# Reading a minibinder interface with a DUF4440 protein

The target is a DUF4440 domain-containing protein from Mammaliicoccus, and the binder is a 92-residue minibinder. All structures and binding changes here are computed predictions, not laboratory measurements.

Target sequence: MTFIKQQFYELEISHLNANNREDKDIILNLLDENFKEIGKSGKIIKKSDIENNSLHTFEYKISEFVTEKIQKGIVLVTYKLFNETDNVTTNRSTLWIRKNSEWKMRFHQGTII

Starting binder: MTYNLANMSPRQRYLLYKYAQLEKAARSSSSPKEHDRLEDELYATEELLDKEFEKYDRRYRAALASGTSSMASSVNGPGAMDASAILEKLAQ

Predicted starting complex, target first:
Amino acid sequence: MTFIKQQFYELEISHLNANNREDKDIILNLLDENFKEIGKSGKIIKKSDIENNSLHTFEYKISEFVTEKIQKGIVLVTYKLFNETDNVTTNRSTLWIRKNSEWKMRFHQGTII
Amino acid sequence: MTYNLANMSPRQRYLLYKYAQLEKAARSSSSPKEHDRLEDELYATEELLDKEFEKYDRRYRAALASGTSSMASSVNGPGAMDASAILEKLAQ
């Protein structure tokens, strides 16, 4: 475990947090302007879609959390997410980029397993 | 995962302090040249931090394996702090 790995764990938890997902300002602050997500259904979701719609909240467990520094200012995160609300398990990937001394979520994808 | 400052070496505390101060300075810089310099120094400090905190992680895993350690209980108990909470404390 590294200090930086723990920082990314906290960022991912902030993105998944039910209270943050009800108050979209926190979620939107995590997202890069060019953010894109591929949902578990295969649907493409952009930042504007999140600005215009409610976010689902759920209970979850995270496991197999890994961070990889691709280069300065670019980090790939992968983890397994068990959604306790619907009992669906997904593998997740997140690409974080550093902008203006902040980490921003550039890309997120969930895949049912 | 949380950390306890009581279990950190003087070098670990120094590097965390330096990282927190660099992050604060980079956020408030108004010059692109100075911002880039601070970000480079921050990245270099981060790599040193990662190496030092591998030592912390090894001690923690050894403590868990032994089944008898105040370090193992303090990471998840009172006084434990998130990484962001530590940085915020050391920045002020």

The site on the target includes an N-terminal stretch, with M1 and T2 leading into a helix that carries F3, I4, Q6, Q7 and E10. Beside it lie strand residues K69, R98 and W103, and loop residues K72, G73, N100 and S101. Each trial alters the best design so far, called the baseline, and is compared with it.

## Trial 1: M1→A

Binder M1, in the opening loop, hydrogen bonds through its backbone to target Q6. In the M1→A variant, the interaction with the target is predicted to be preserved, and the baseline stays. Alanine only grazes Q6, which suggests that this contact matters little in the starting design.

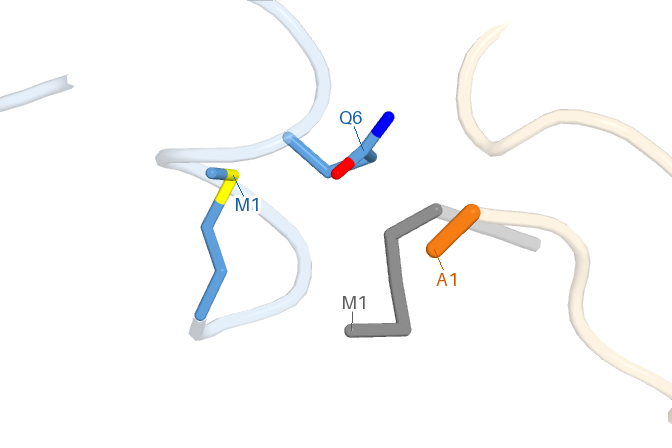
Binder M1→A near target M1 and Q6, with the old side chain gray, the new one orange and target residues blue. The close-ups each come from a single predicted structure, whose polar contacts are dashed; a bond that most other predictions lack is treated as absent in the text.

## Trial 2: Y3→R

In the same loop, binder Y3 hydrogen bonds to the backbone of target T2 and rests against target F3 and Q6. Y3→R weakens predicted binding, so tyrosine stays. Arginine hardly reaches Q6, the binder shifts, and binder A83 loses contacts with target Q6 and E10. The aromatic ring probably helps seat the binder on the target helix.

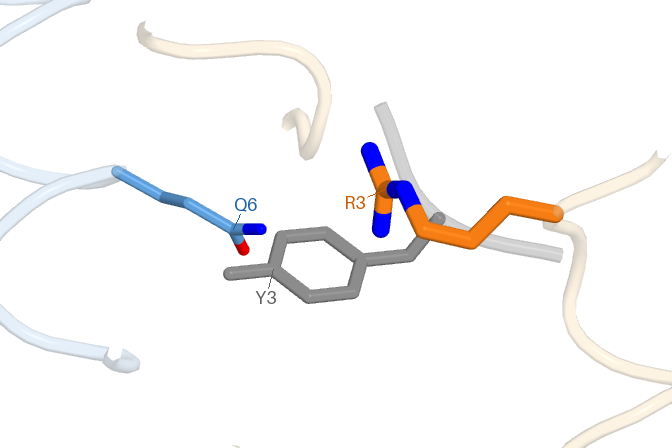
Binder Y3→R near target Q6, with the old binder laid onto the new pose.

## Trial 3: D50→F

Binder D50, on helix 2, lies against target T2 and forms a salt bridge with target K69. For D50→F, the predicted verdict is strongly unfavorable, and the substitution is dropped. The variant cannot be placed reliably on the target, so its contacts are unknown. A bulky, uncharged ring plausibly fits poorly where a small carboxylate meets a lysine.

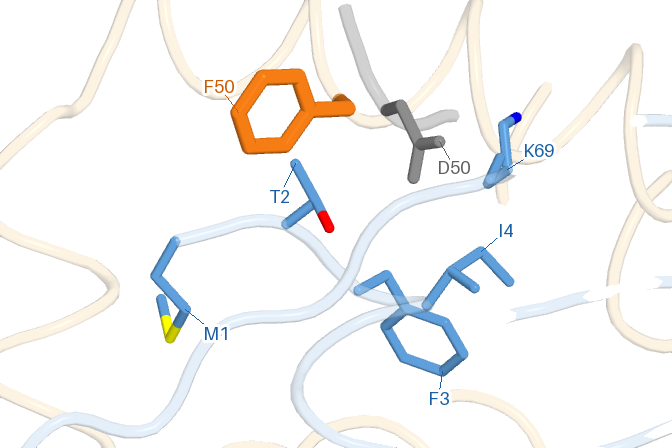
Binder D50→F laid onto the earlier pose, with target M1, T2, F3, I4 and K69.

## Trial 4: D82→S

Binder D82, in the loop before helix 4, sits against target E10, bringing two negative charges together. Taken alone, the D82→S variant may well bind more tightly than the baseline, according to the prediction, and it becomes the new baseline. Serine only brushes E10, while binder D50 gains a hydrogen bond to the backbone of target I4. Relief of charge repulsion is the likely benefit.

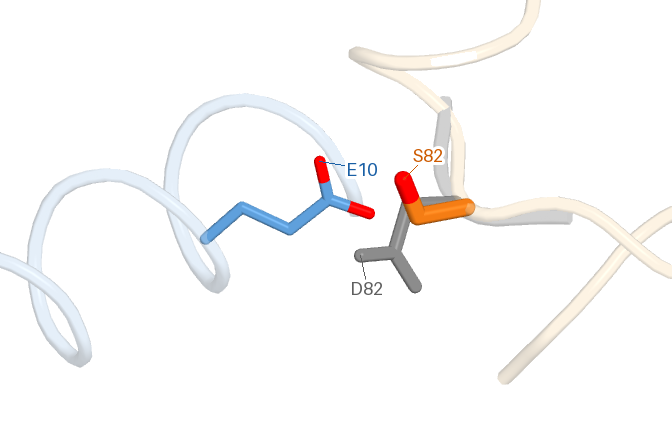
Binder D82→S beside target E10.

## Trial 5: S82→N

The binder's new loop residue S82 has little contact with target E10. The bottom line on S82→N is that predicted binding is unaffected, and serine stays. Asparagine lies against E10 with no evident benefit, so removing the negative charge seems to matter more than which small neutral residue replaces it.

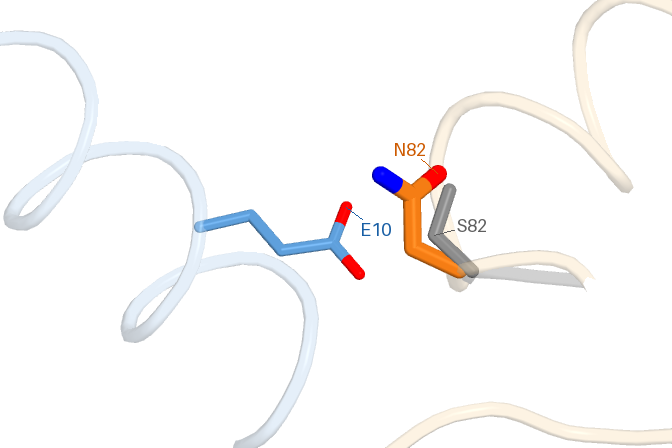
Binder S82→N beside target E10.

## Trial 6: D50→N

On helix 2, binder D50 now touches target T2 and I4, hydrogen bonds to T2 and the I4 backbone, and pairs with target K69. In the D50→N variant, the modelled interaction is weakened, so aspartate stays. Asparagine keeps the packing but loses those hydrogen bonds and the salt bridge. Since the two side chains are nearly the same size, the carboxylate itself appears important, which also fits the phenylalanine result.

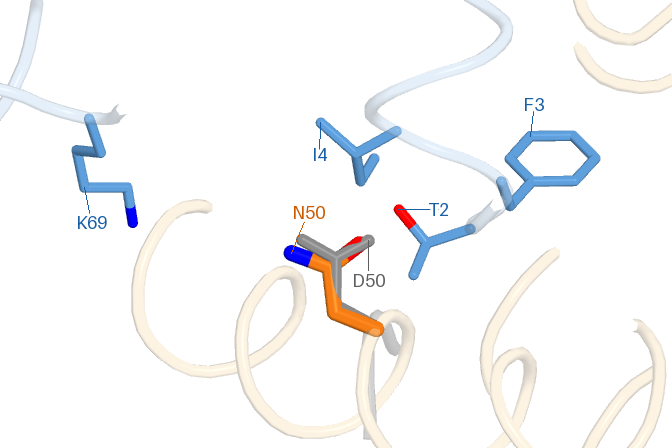
Binder D50→N with target T2, F3, I4 and K69.

## Trial 7: R27→P

Binder R27, on helix 1, leans on target S101 and hydrogen bonds to its backbone. R27→P weakens predicted binding and is set aside. Proline still touches S101, but the hydrogen bond disappears, as does a salt bridge from binder E23 to target R98. Proline cannot donate a hydrogen bond, and it may also distort the helix.

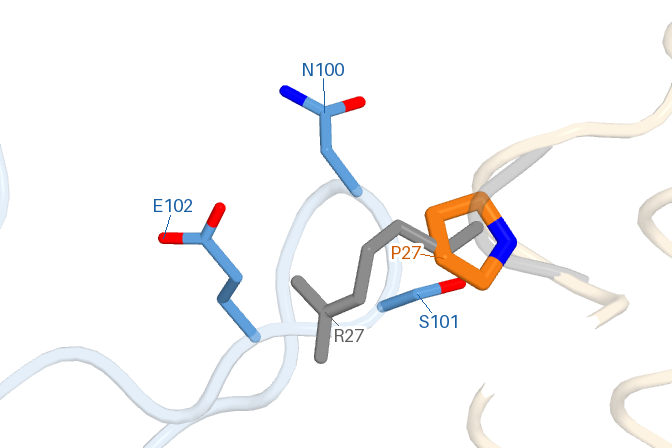
Binder R27→P with target N100, S101 and E102.

## Trial 8: S82→K and A83→Y

Binder loop residue S82 grazes target E10. Its neighbor A83, on helix 4, nestles against target F3 and Q6 and bonds through its backbone to E10. For S82→K with A83→Y, the computed verdict is strongly unfavorable, and neither is kept. No reliable bound arrangement emerges. Tyrosine might crowd the target helix, but the effects of the two substitutions cannot be separated.

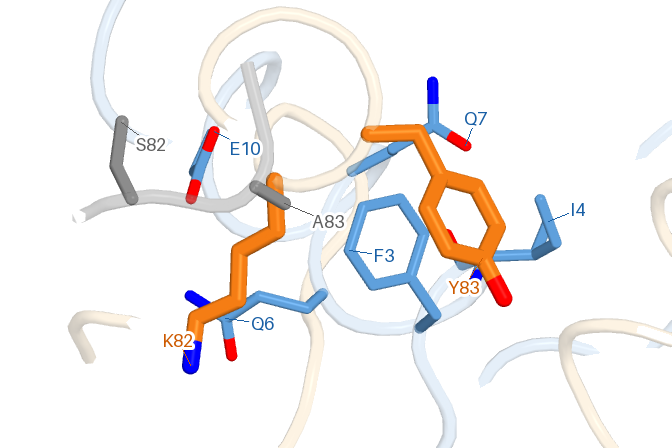
Binder S82→K and A83→Y laid onto the earlier pose, with target F3, I4, Q6, Q7 and E10.

## Trial 9: H35→M

Binder H35, on helix 2, hydrogen bonds to target S101. Taken alone, the H35→M variant is expected to bind less tightly than the baseline, so histidine stays. Methionine merely skims target N100. Along the same helix, binder E39 loses its bond to S101, and binder D50 loses contacts with target T2 and I4. A nonpolar side chain may suit this polar loop poorly and disturb how helix 2 sits.

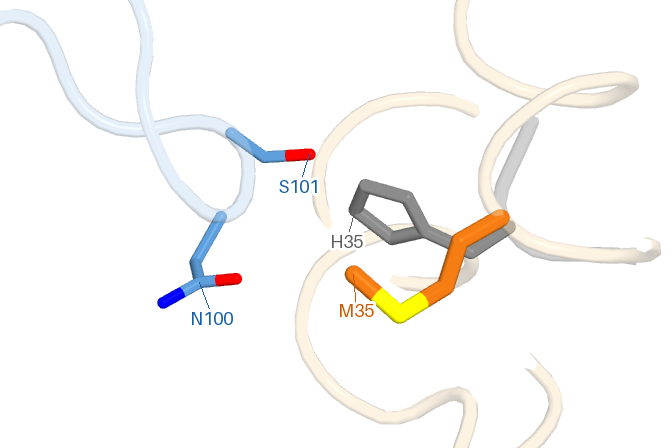
Binder H35→M with target N100 and S101.

## Trial 10: A26→Q

Binder A26, on helix 1, scarcely reaches target S101. The bottom line on A26→Q is improved predicted binding, and it is carried forward. Glutamine hydrogen bonds to both the backbone and side chain of S101, probably because its longer, polar side chain spans a gap that alanine cannot. Nearby contacts rearrange too: binder Y19 gains a hydrogen bond to target R98, while binder E23 loses its salt bridge there.

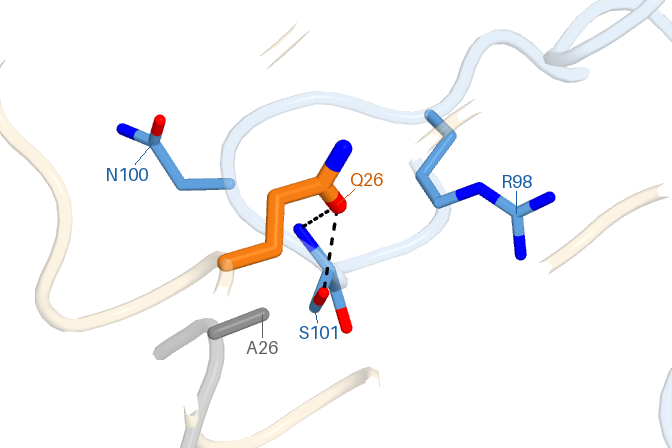
Binder A26→Q with target R98, N100 and S101.

## Trial 11: M1→N

In this baseline, binder loop residue M1 rests on target Q6 as well as bonding to it through the backbone. In the M1→N variant, the predicted interaction is greatly weakened, and methionine stays. Asparagine keeps the backbone bond but loses the packing, and contacts around target R98 and S101 reshuffle. Given that alanine is tolerated in the starting design, these changes do not readily explain so large a drop.

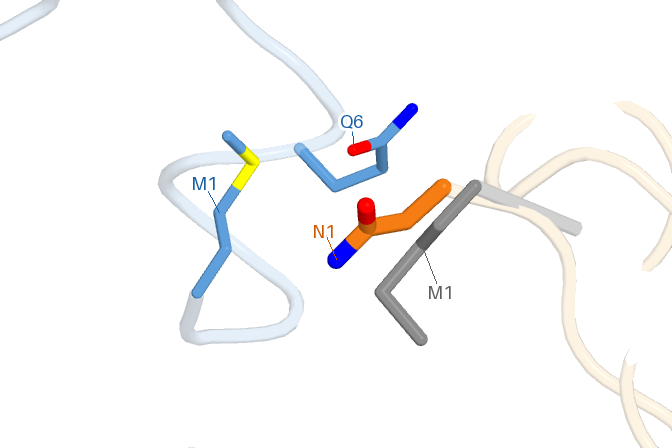
Binder M1→N near target M1 and Q6.

## Trial 12: D36→Y

Binder D36, on helix 2, forms a salt bridge with target K72. D36→Y sharply weakens predicted binding and is dropped. Tyrosine finds no lasting partner on the target, and the bond from binder Y19 to target R98 also goes. The likely cost is the loss of a negative charge facing a basic patch.

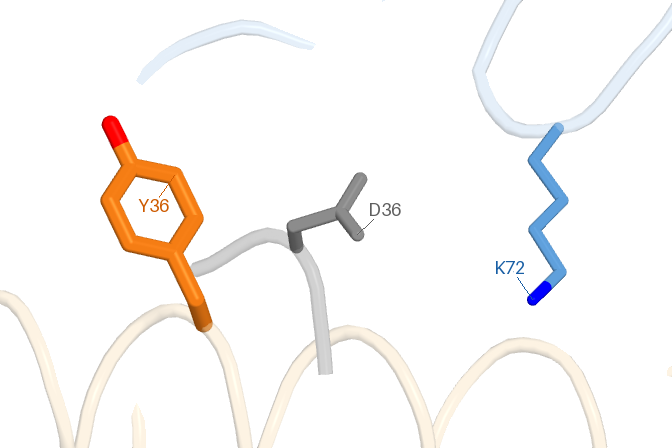
Binder D36→Y near target K72.

## Trial 13: E39→R

One helical turn along, binder E39 lies against target K72 and R98, forms a salt bridge with R98 and hydrogen bonds to the backbone of target G73. For E39→R, the predicted verdict is strongly unfavorable, so glutamate stays. Arginine makes no stable target contact, and binder D36 and D40 both lose their salt bridges to K72. A positive charge here probably repels the basic patch and unsettles the neighboring pairs.

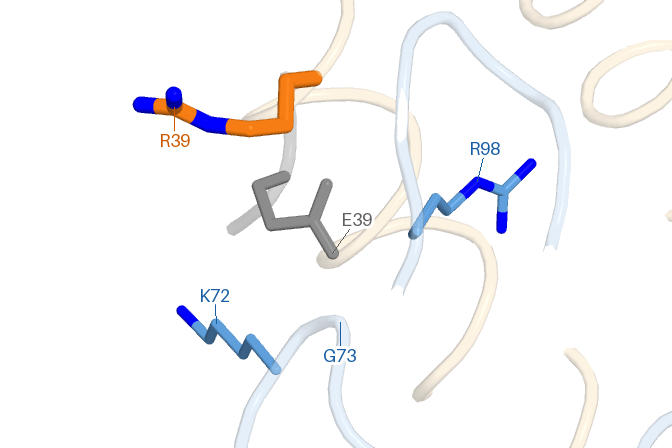
Binder E39→R with target K72, G73 and R98.

## Trial 14: A83→L

Binder A83, on helix 4, now touches target F3, Q6 and Q7, with its backbone bonded to target E10. Taken alone, the A83→L variant is expected to bind more tightly, and it becomes the baseline. Leucine keeps the same partners, while binder Y3 gains a hydrogen bond to Q6 and binder Y19 gains contacts with F3 and Q7. Leucine plausibly fills the space more completely. Some added bulk is therefore tolerated, although a rigid tyrosine ring, as in trial 8, may not be.

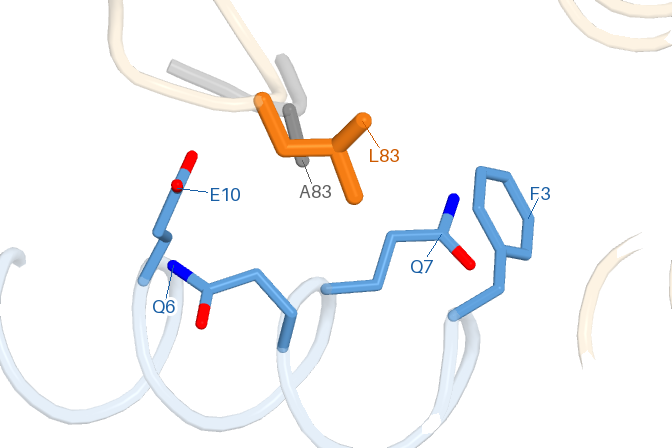
Binder A83→L with target F3, Q6, Q7 and E10.

## Trial 15: H35→K

On helix 2, binder H35 still hydrogen bonds to target S101. The bottom line on H35→K is essentially unchanged predicted binding, and histidine stays. Lysine only brushes S101, while the backbone of binder R27 gains a bond to it. The histidine's hydrogen bond thus looks dispensable here. Polarity may explain why lysine fares better than methionine, though their baselines differ.

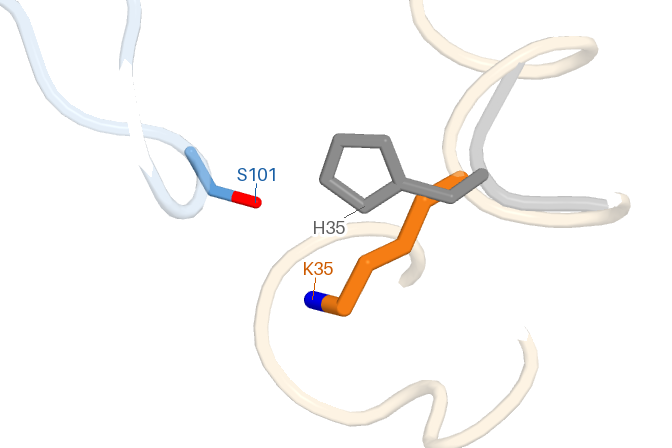
Binder H35→K beside target S101.

## Trial 16: L42→F and Y43→D

On helix 2, binder L42 hardly meets target R98, and binder Y43 rests on target K72. In the variant with L42→F and Y43→D, the modelled interaction is strengthened, and both are carried forward. Phenylalanine lies against R98, while aspartate keeps contact with K72 and adds a salt bridge to target K69. An aromatic ring suits arginine's flat charged group, and an acid suits the lysines, so either or both could account for the gain.

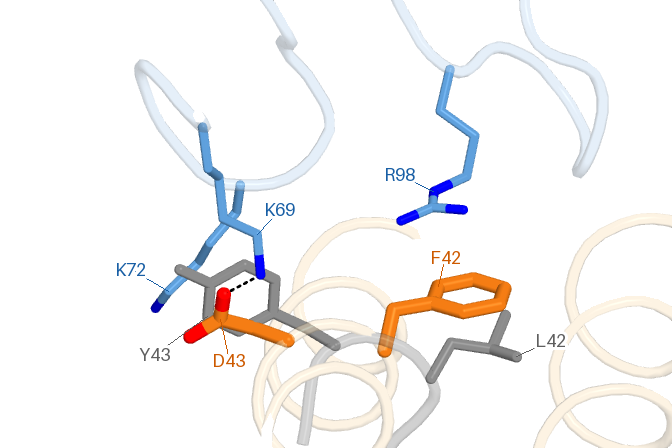
Binder L42→F and Y43→D with target K69, K72 and R98.

## Trial 17: E23→A

Binder E23, on helix 1, presses against target S101 and bonds to it through the backbone. E23→A weakens predicted binding, so glutamate stays. Alanine retains the backbone bond but loses the packing, and hydrogen bonds from binder Y19 to target R98 and from binder R27 to S101 disappear. The longer side chain probably helps organize this polar cluster.

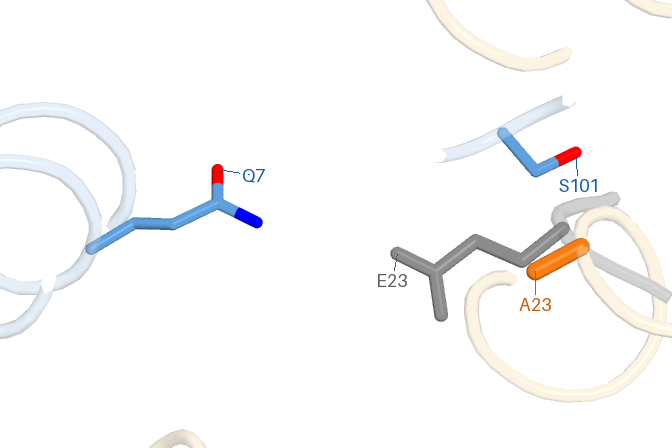
Binder E23→A with target Q7 and S101.

## What this target wants from a binder

The best design is the variant from trial 16, which carries A26→Q, L42→F, Y43→D, D82→S and A83→L. Its predicted binding is far better than that of the start, and its interface is modelled with confidence.

Final binder: MTYNLANMSPRQRYLLYKYAQLEKAQRSSSSPKEHDRLEDEFDATEELLDKEFEKYDRRYRAALASGTSSMASSVNGPGAMSLSAILEKLAQ

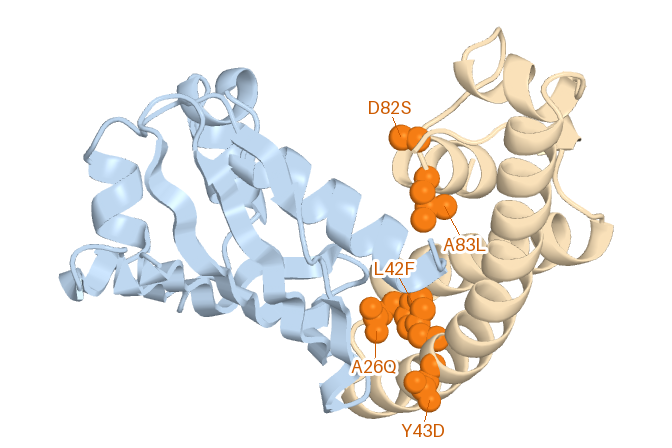
The final complex, with the target pale blue, the binder pale orange and side chains that differ from the start as orange spheres.

The predictions favor an acidic face on binder helix 2 opposite target K69, K72 and R98. Binder E39, D40, D43 and E46 supply the final salt bridges, with aromatic F42 against R98, although F42 and D43 are tested only together. Aspartate is also favored at binder positions 36 and 50, the latter bonding to the backbone at the start of the target helix.

Around target F3, the modelled interface uses hydrophobic and aromatic side chains: binder L16, Y19, L49, F53, L83 and L87. Of these, only position 83 is varied, and leucine is preferred. Nearby, the predictions favor tyrosine at binder position 3 and a small neutral residue at 82. At the target's N100 and S101 loop, they favor long polar side chains, as in binder E23, Q26 and R27, with histidine or lysine at 35.

The same predictions argue against a negative charge beside target E10, a positive charge at binder position 39, and aromatic replacements for binder D36 or D50. In the binder they also disfavor asparagine at 1 or 50, arginine at 3, alanine at 23, proline at 27, methionine at 35, and the pairing of K82 with Y83.